The binder in this tutorial covers a largely helical surface of a KEOPS complex Pcc1-like subunit from the TACK group, along with neighboring loops. It is a nanobody, with three variable loops (CDR1, CDR2 and CDR3) set in a framework. All structures and outcomes here are computed, and no binding has been measured.

Target sequence: MIEIEIRLRGDKEFLNLITLSLKPDYKDILFERTDDTLLVKFSADEITKARAMFNTITRLVQSITDIYTLAKEENLFR

Starting nanobody: QVQLQESGGGLVQAGGSLRLSCAASGRLDSNWDVAWFRQTPGKEREFVAAIILSDGRLLYADSVKGRLTISRGNAKNTVSLQMNVLKPDDTAVYYCAAKDSADPDNNGYWGQGTQVTVSS

Backbone model:
Amino acid sequence: MIEIEIRLRGDKEFLNLITLSLKPDYKDILFERTDDTLLVKFSADEITKARAMFNTITRLVQSITDIYTLAKEENLFR
Amino acid sequence: QVQLQESGGGLVQAGGSLRLSCAASGRLDSNWDVAWFRQTPGKEREFVAAIILSDGRLLYADSVKGRLTISRGNAKNTVSLQMNVLKPDDTAVYYCAAKDSADPDNNGYWGQGTQVTVSS
């Protein structure tokens, strides 16, 4: 059993986008939320499966960061 | 230096459909993330949908799930937003935006917007 926790720190809008994008895809993922922190917790029986889940989550976080940056840029300059 | 142009907006009755298109002046390689936003007067711009071109993953706001579909267009520099079962609450200016994920110093690119009006 391999257990992984990913701690994400950000504002409410960023963390909501992460949660929105992850919940439908992974029923076995546990989310713990505070005002500025989101913990994403999961486990796998094999390292290959754990790495695949980690890579998928972190790739999604990168794209959510792009989308968040787009939303933030419009607010600042327009 | 990408320019984006939206098209496909217009007036439609509630329950109807529209297909929006976002055309880029340059090539949208797999490193790009493309999103649609919408805005009504007096309100903040709202996220609608996004496509992550590197793996084809699609993201939707809860308010549009099951009714709107984002996809890569037939031309390799376009992204489409299929809008079904439209409601008056969907009335807004729709903006296409794109950001190159390989260039963290770039703040992204925006289109001019296209008006969608849904009458009851």

Residues are numbered sequentially along each chain, not by an antibody scheme. Edits are always to the binder, and each design is compared with the baseline, the best design so far.

## Design 1: CDR2 and CDR3

What does L59->Y/G108->N do to the starting nanobody? Predicted binding is sharply reduced. In the baseline, the binder's L59 in CDR2 rests against target S21, and G108 in CDR3 just grazes target L70. Both replacements are larger and more polar, so crowding is possible, but the model cannot place this variant reliably enough to tell.

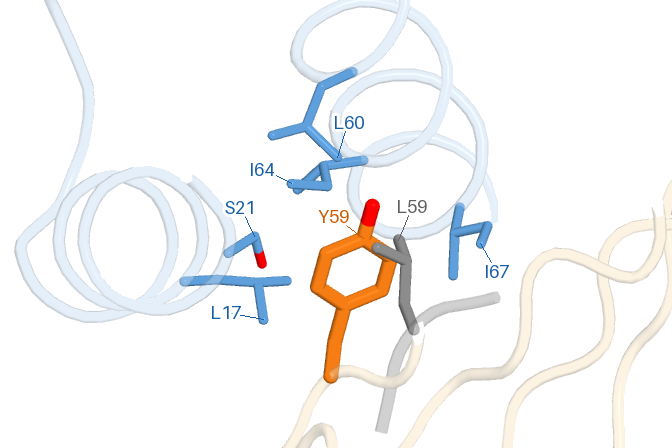
L59->Y near target L17, S21 and I64, with the old side chain in gray, the new one in orange and target residues in blue. Only one of the repeated predictions is pictured each time, with dashes for its possible hydrogen bonds; only those that persist from model to model count as bonds in the text.

## Design 2: Two arginines

How does K99->R/G108->R fare? By the model, it is less likely to bind. The binder's K99 in CDR3 lies against target D66, T69 and L70 and forms a salt bridge with D66. Arginine keeps that charge in a broader group, while at 108 it adds a long side chain where there was none. With no dependable pose, either could be responsible.

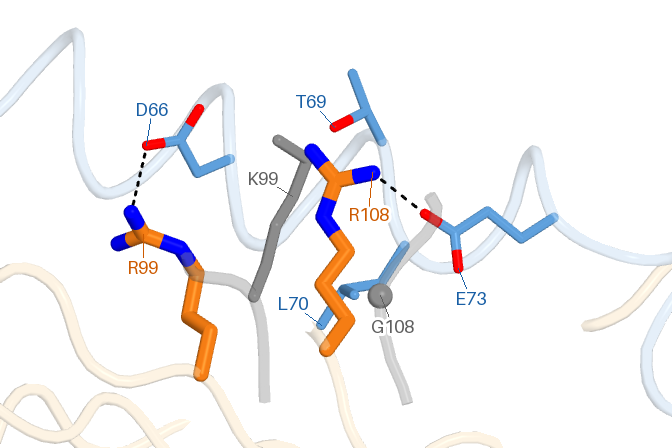
K99->R/G108->R with target D66, T69, L70 and E73.

## Design 3: Shifting the charge

What comes of L53->F/D55->G/S101->R? Predicted binding is reduced, and the binder's placement is uncertain. In CDR2, L53 has no lasting contact, while D55 pairs with target R59. In CDR3, S101 brushes target Q62 and D66. Removing an acid and adding a base may be unfavorable near the target's R59, though that is only an inference.

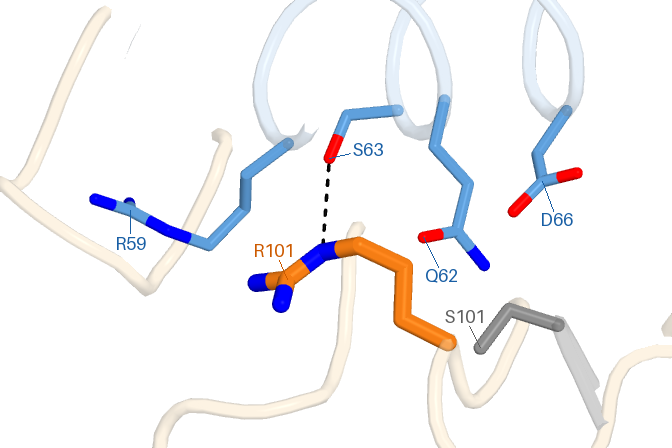
S101->R with target R59, Q62, S63 and D66.

## Design 4: Replacing two glycines

Does G56->D/G108->A make a difference? Yes, predicted binding is improved. Binder position 56 in CDR2 makes no consistent contact before or after, and A108 lightly touches target E73 as well as L70.

Nearby, the binder's R45 and W110 gain hydrogen bonds to target E73 as N107 loses one. K99 trades its salt bridge with target D66 for a hydrogen bond to T69, and the binder's D55 parts from target R59. These exchanges do not clearly explain the gain, though replacing glycines may steady the loops. This becomes the baseline.

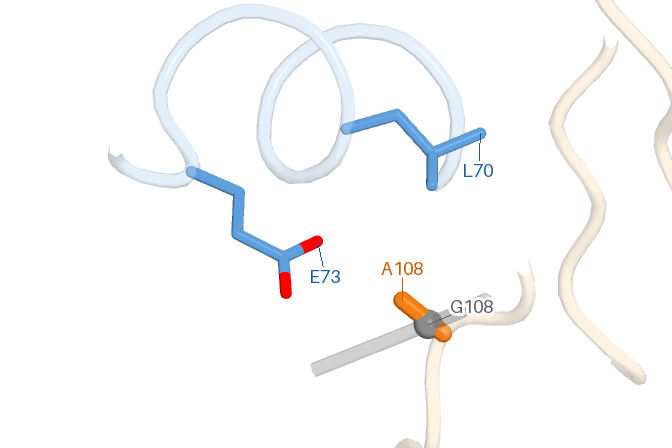
G108->A beside target L70 and E73.

## Design 5: Tryptophan and arginine in CDR3

What happens with K99->W/P104->R? Predicted binding is greatly improved. The binder's K99 lay against target D66 and L70 and hydrogen-bonded to T69. W99 hydrogen-bonds to D66 and packs against D66, I67, L70 and L76. R104 only grazes target F77, where proline had no regular contact.

The pose shifts, giving the binder's D33 a salt bridge with target R59 and bringing F37 onto target I67, while A50 and A97 lose their packing. Tryptophan plausibly suits this patch because it covers hydrophobic side chains while offering an NH to an acid, although R104 may contribute too. Both edits enter the baseline.

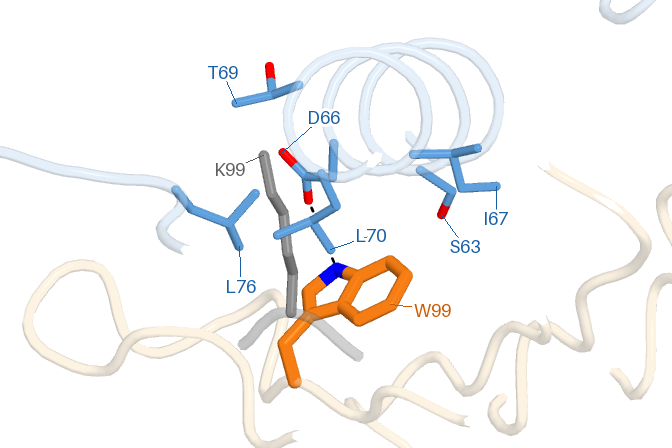
K99->W among target D66, I67, T69, L70 and L76.

## Design 6: A charge reversal

How does the model judge R57->E/N106->T? The design is far less likely to bind. The binder's R57 in CDR2 hydrogen-bonds to target Y26 and the backbone of S21, and leans on L60. E57 loses all this and puts a negative charge near target D25, a likely source of repulsion. In CDR3, T106 exchanges a faint touch on target F77 for a hydrogen bond to D66 and packing on D66 and L70, yet the pair still fares poorly.

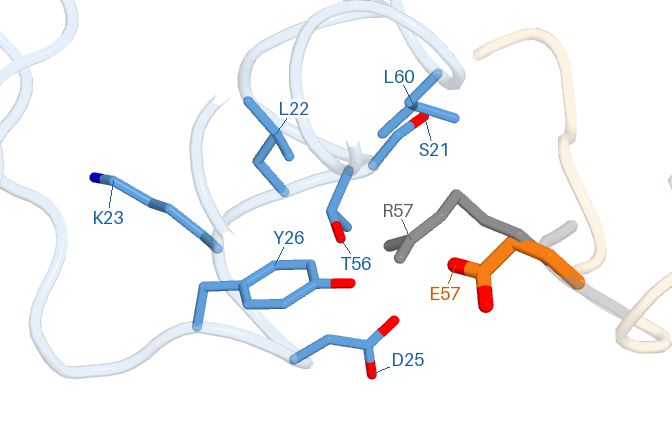
R57->E near target S21, D25, Y26 and L60.

## Design 7: Three small polar residues

What about D33->S/R57->N/L59->T? Predicted binding is heavily reduced, and no trustworthy pose emerges. In the baseline, the binder's D33 in CDR1 pairs with target R59 and hydrogen-bonds to S63, R57 reaches target S21 and Y26, and L59 packs against target S21, L60 and I64. The edits remove two charges and some hydrophobic bulk, probably disturbing several anchors at once.

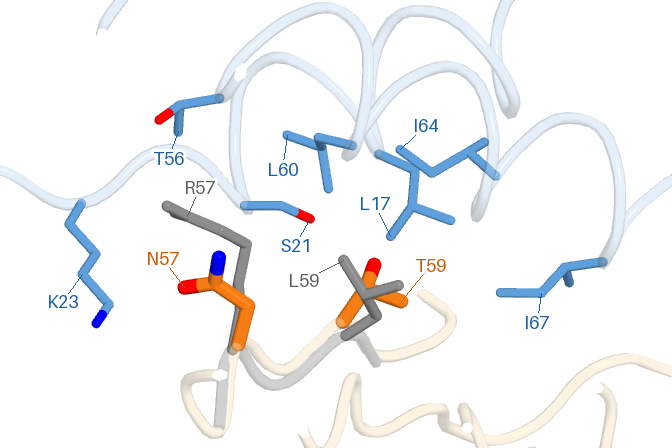
R57->N/L59->T, laid onto the baseline pose, with target L17, S21, L60 and I64.

## Design 8: A lysine and two leucines

Where does R57->K/D103->L/R104->L lead? It leads to much reduced predicted binding. Unlike the arginine, the binder's K57 forms a salt bridge with target D25, and it keeps the bond to the S21 backbone, but it loses Y26 and L60. Neither CDR3 leucine finds a stable contact. Lysine may be a poor substitute for arginine's flat, multi-donor tip, or the leucines may unsettle their loop.

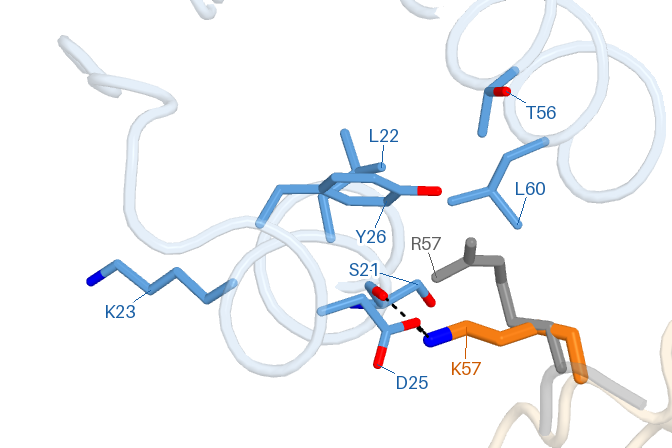
R57->K near target S21, D25, Y26 and L60.

## Design 9: Nonpolar residues in CDR3

What is the effect of R104->V/N107->L? By the model, the binder is much less likely to bind. V104 gives up the light touch on target F77. N107 skimmed target N75 and F77, whereas L107 packs against target R78 and makes a backbone hydrogen bond to it. Meanwhile, the binder's W99 leaves target L76, and W110 loses a hydrogen bond to the backbone of target E74. A new contact at the target's very end is no guarantee of a gain.

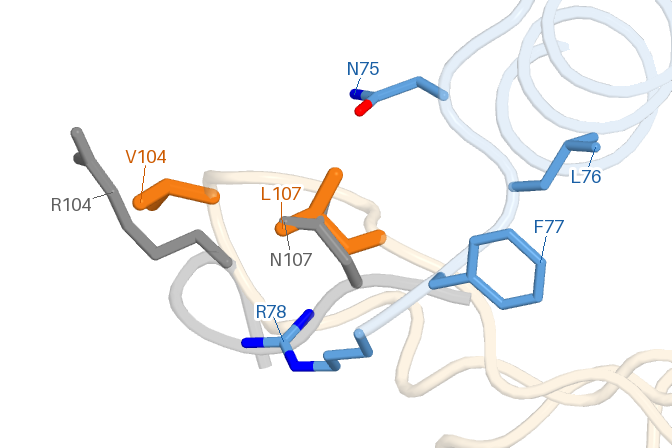
R104->V/N107->L with target N75, L76, F77 and R78.

## Design 10: Positions 58 and 104

How does L58->W/R104->K compare? Predicted binding is greatly reduced. The binder's L58 in CDR2 and R104 only brush target S21 and F77, respectively, and neither replacement holds a contact. D33 loses its salt bridge to target R59, and W99 and W110 lose the same contacts as in design 9. The edited residues' own contacts explain little. Every design replacing R104 so far has suffered, hinting at a role in loop shape, but each carries other edits.

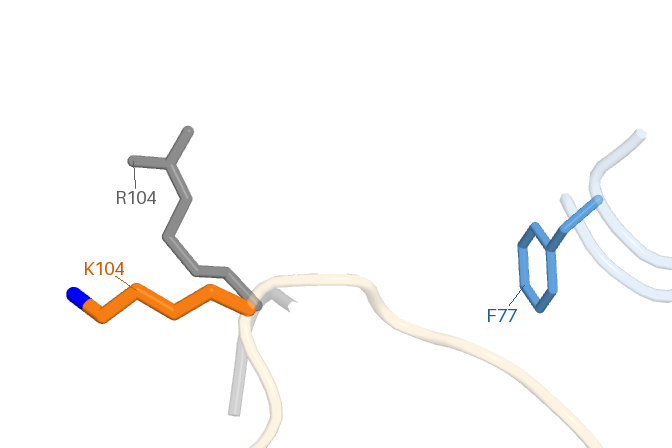
R104->K beside target F77.

## Design 11: CDR1 and CDR3

What follows from D33->T/W99->N? The design is far less likely to bind, by the model, and it takes a different pose. The binder's D33 engaged target R59 and S63, but T33 sits on L17 and L20. N99 abandons the target patch around D66 and L70, touching N16 and L20 and hydrogen-bonding to the N16 backbone. The move suggests that one or both original residues hold the binder in register.

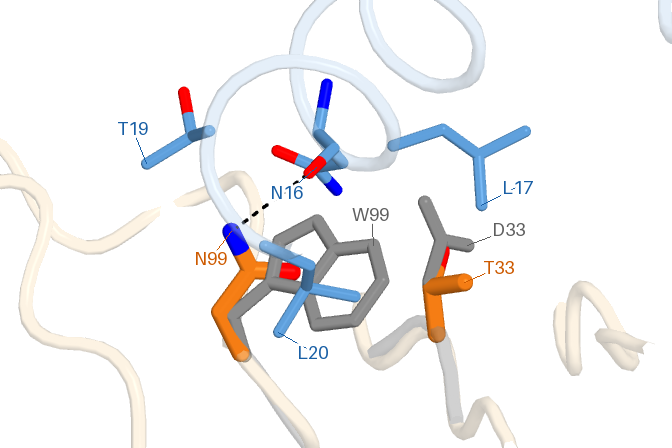
D33->T/W99->N, with the old binder laid onto the new pose, near target N16, L17, T19 and L20.

## Design 12: Two rings

What does the model make of I52->Y/S101->H? Predicted binding is steeply reduced, with no convincing placement. The binder's I52 in CDR2 nestles against target L60 and S63, while S101 hydrogen-bonds to target R59 and, through the backbone, to Q62. Both sit close to the helix, where rings may not fit.

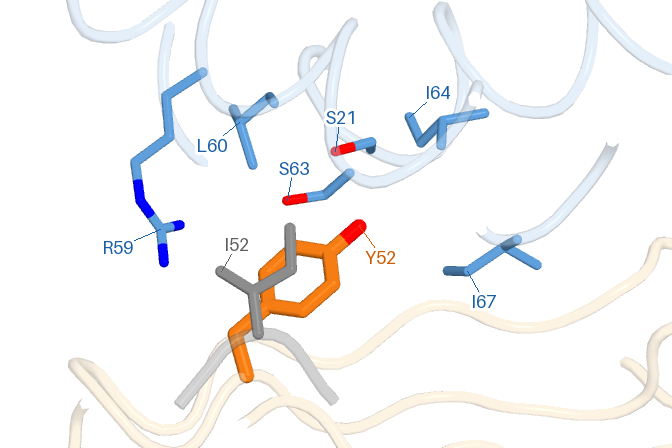
I52->Y with target R59, L60, S63 and I67.

## Design 13: Neighbors in CDR2, and position 100

How does L53->E/S54->I/D100->N turn out? It is more likely to bind, by the model. The binder's L53 had no settled contact, but E53 forms a salt bridge with target R59 as D33 lets go of it. S54 merely grazed that arginine, whereas I54 packs against it and target L60. N100 in CDR3, like the aspartate before it, has no firm contact.

The binder's R57 also gains target P24 and loses Y26, and L59 comes off target L60. An acid for the arginine's tip and a hydrocarbon for its stem make chemical sense, though no edit is tested alone. All three join the baseline.

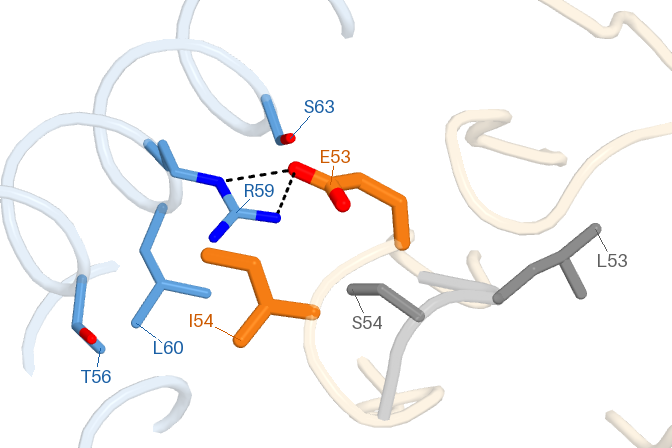
L53->E/S54->I, with the old binder laid onto the new pose, near target T56, R59, L60 and S63.

## Design 14: Leucine and glycine

Does I52->L/N107->G change the picture? Predicted binding is essentially unchanged. The binder's L52 keeps target S63 but loses L60, and G107 drops a faint contact with target N75. Elsewhere, L59 picks up target L20 and R104 picks up Q62, while R45 comes off target A71. These small trades appear to balance, and the baseline stays.

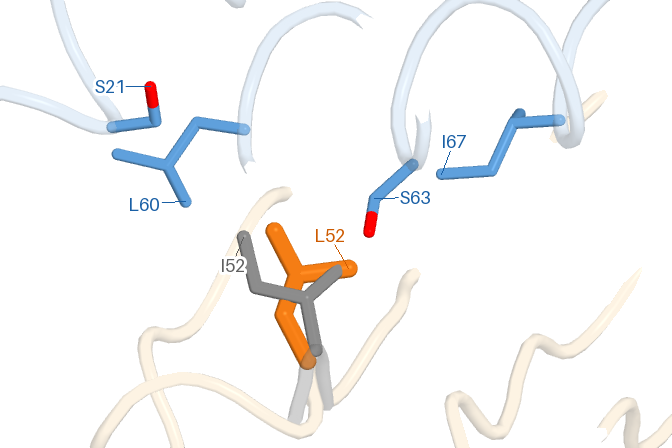
I52->L with target S21, L60, S63 and I67.

## Design 15: Acidic side chains

What results from D33->E/L59->D? Predicted binding is strongly reduced. The binder's E33 behaves like the aspartate, hydrogen-bonding to target S63 while close to the like-charged D66. L59 packed against target L17, S21 and I64, which D59 scarcely reaches. Placing a charge on this largely hydrophobic patch is the likelier cost, even though the binder's E44 gains a salt bridge with target K72.

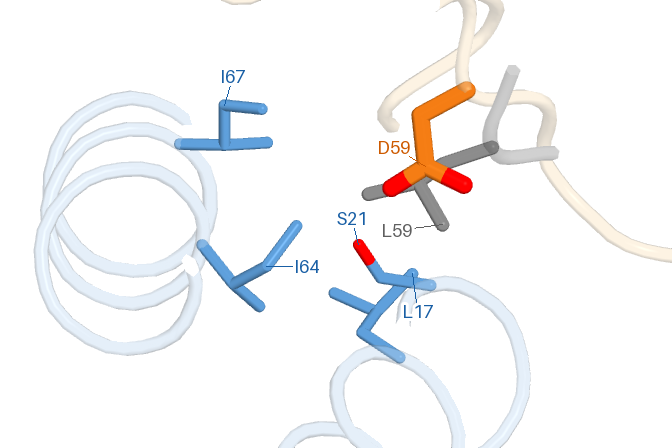
L59->D near target L17, S21, I64 and I67.

## Design 16: Leucine and arginine

And what of I52->L/D105->R? Predicted binding is about unchanged, so the baseline holds. The binder's L52 again keeps target S63 and loses L60, and position 105 in CDR3 has no persistent contact with either charge. The W99 contact with target L76 and the W110 bond to target E74 also disappear, so those losses alone probably do not explain designs 9 and 10.

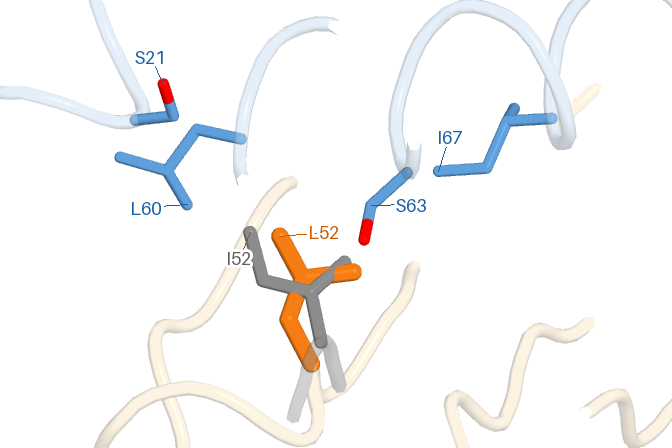
I52->L among target S21, L60, S63 and I67.

## What the predictions favor

Design 13 is the best overall, with a confidently modelled interface and predicted binding far above the start. It carries L53->E/S54->I/G56->D/K99->W/D100->N/P104->R/A108, the last from G108->A.

Its sequence: QVQLQESGGGLVQAGGSLRLSCAASGRLDSNWDVAWFRQTPGKEREFVAAIIEIDDRLLYADSVKGRLTISRGNAKNTVSLQMNVLKPDDTAVYYCAAWNSADRDNNAYWGQGTQVTVSS

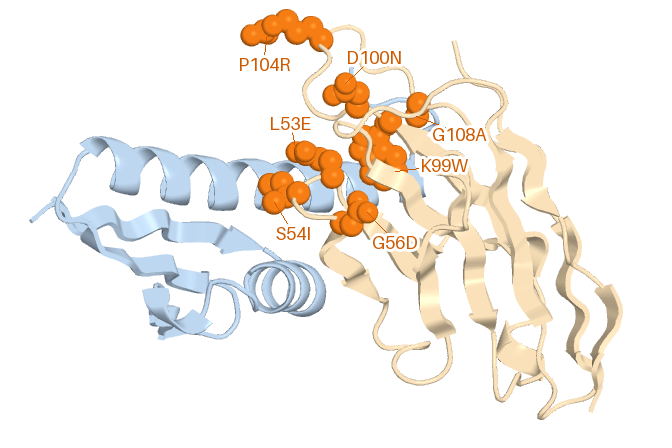
The whole final complex, with the target in pale blue, the binder in pale orange and side chains that differ from the start as orange spheres.

The predictions favor hydrophobic cover for target I67 and L70, supplied by the binder's W99 and framework residues F37, F47 and W110. Tryptophan at 99 also hydrogen-bonds to target D66. At the rim, the binder's R45 pairs with target E74, and D33 hydrogen-bonds to target S63.

In CDR2, they favor an acid at 53 and an aliphatic residue at 54 for target R59 and L60, isoleucine or leucine at 52, arginine at 57 facing target S21 and D25, and leucine at 59 against target L17 and I64. In CDR3, small residues at 101 and 108 and arginine at 104 are the safer choices.

They argue against an acid at binder position 57 or 59, a small polar residue at 99, and bulky side chains at 52, 101 or 108. Because every design combines edits, each of these preferences remains an inference.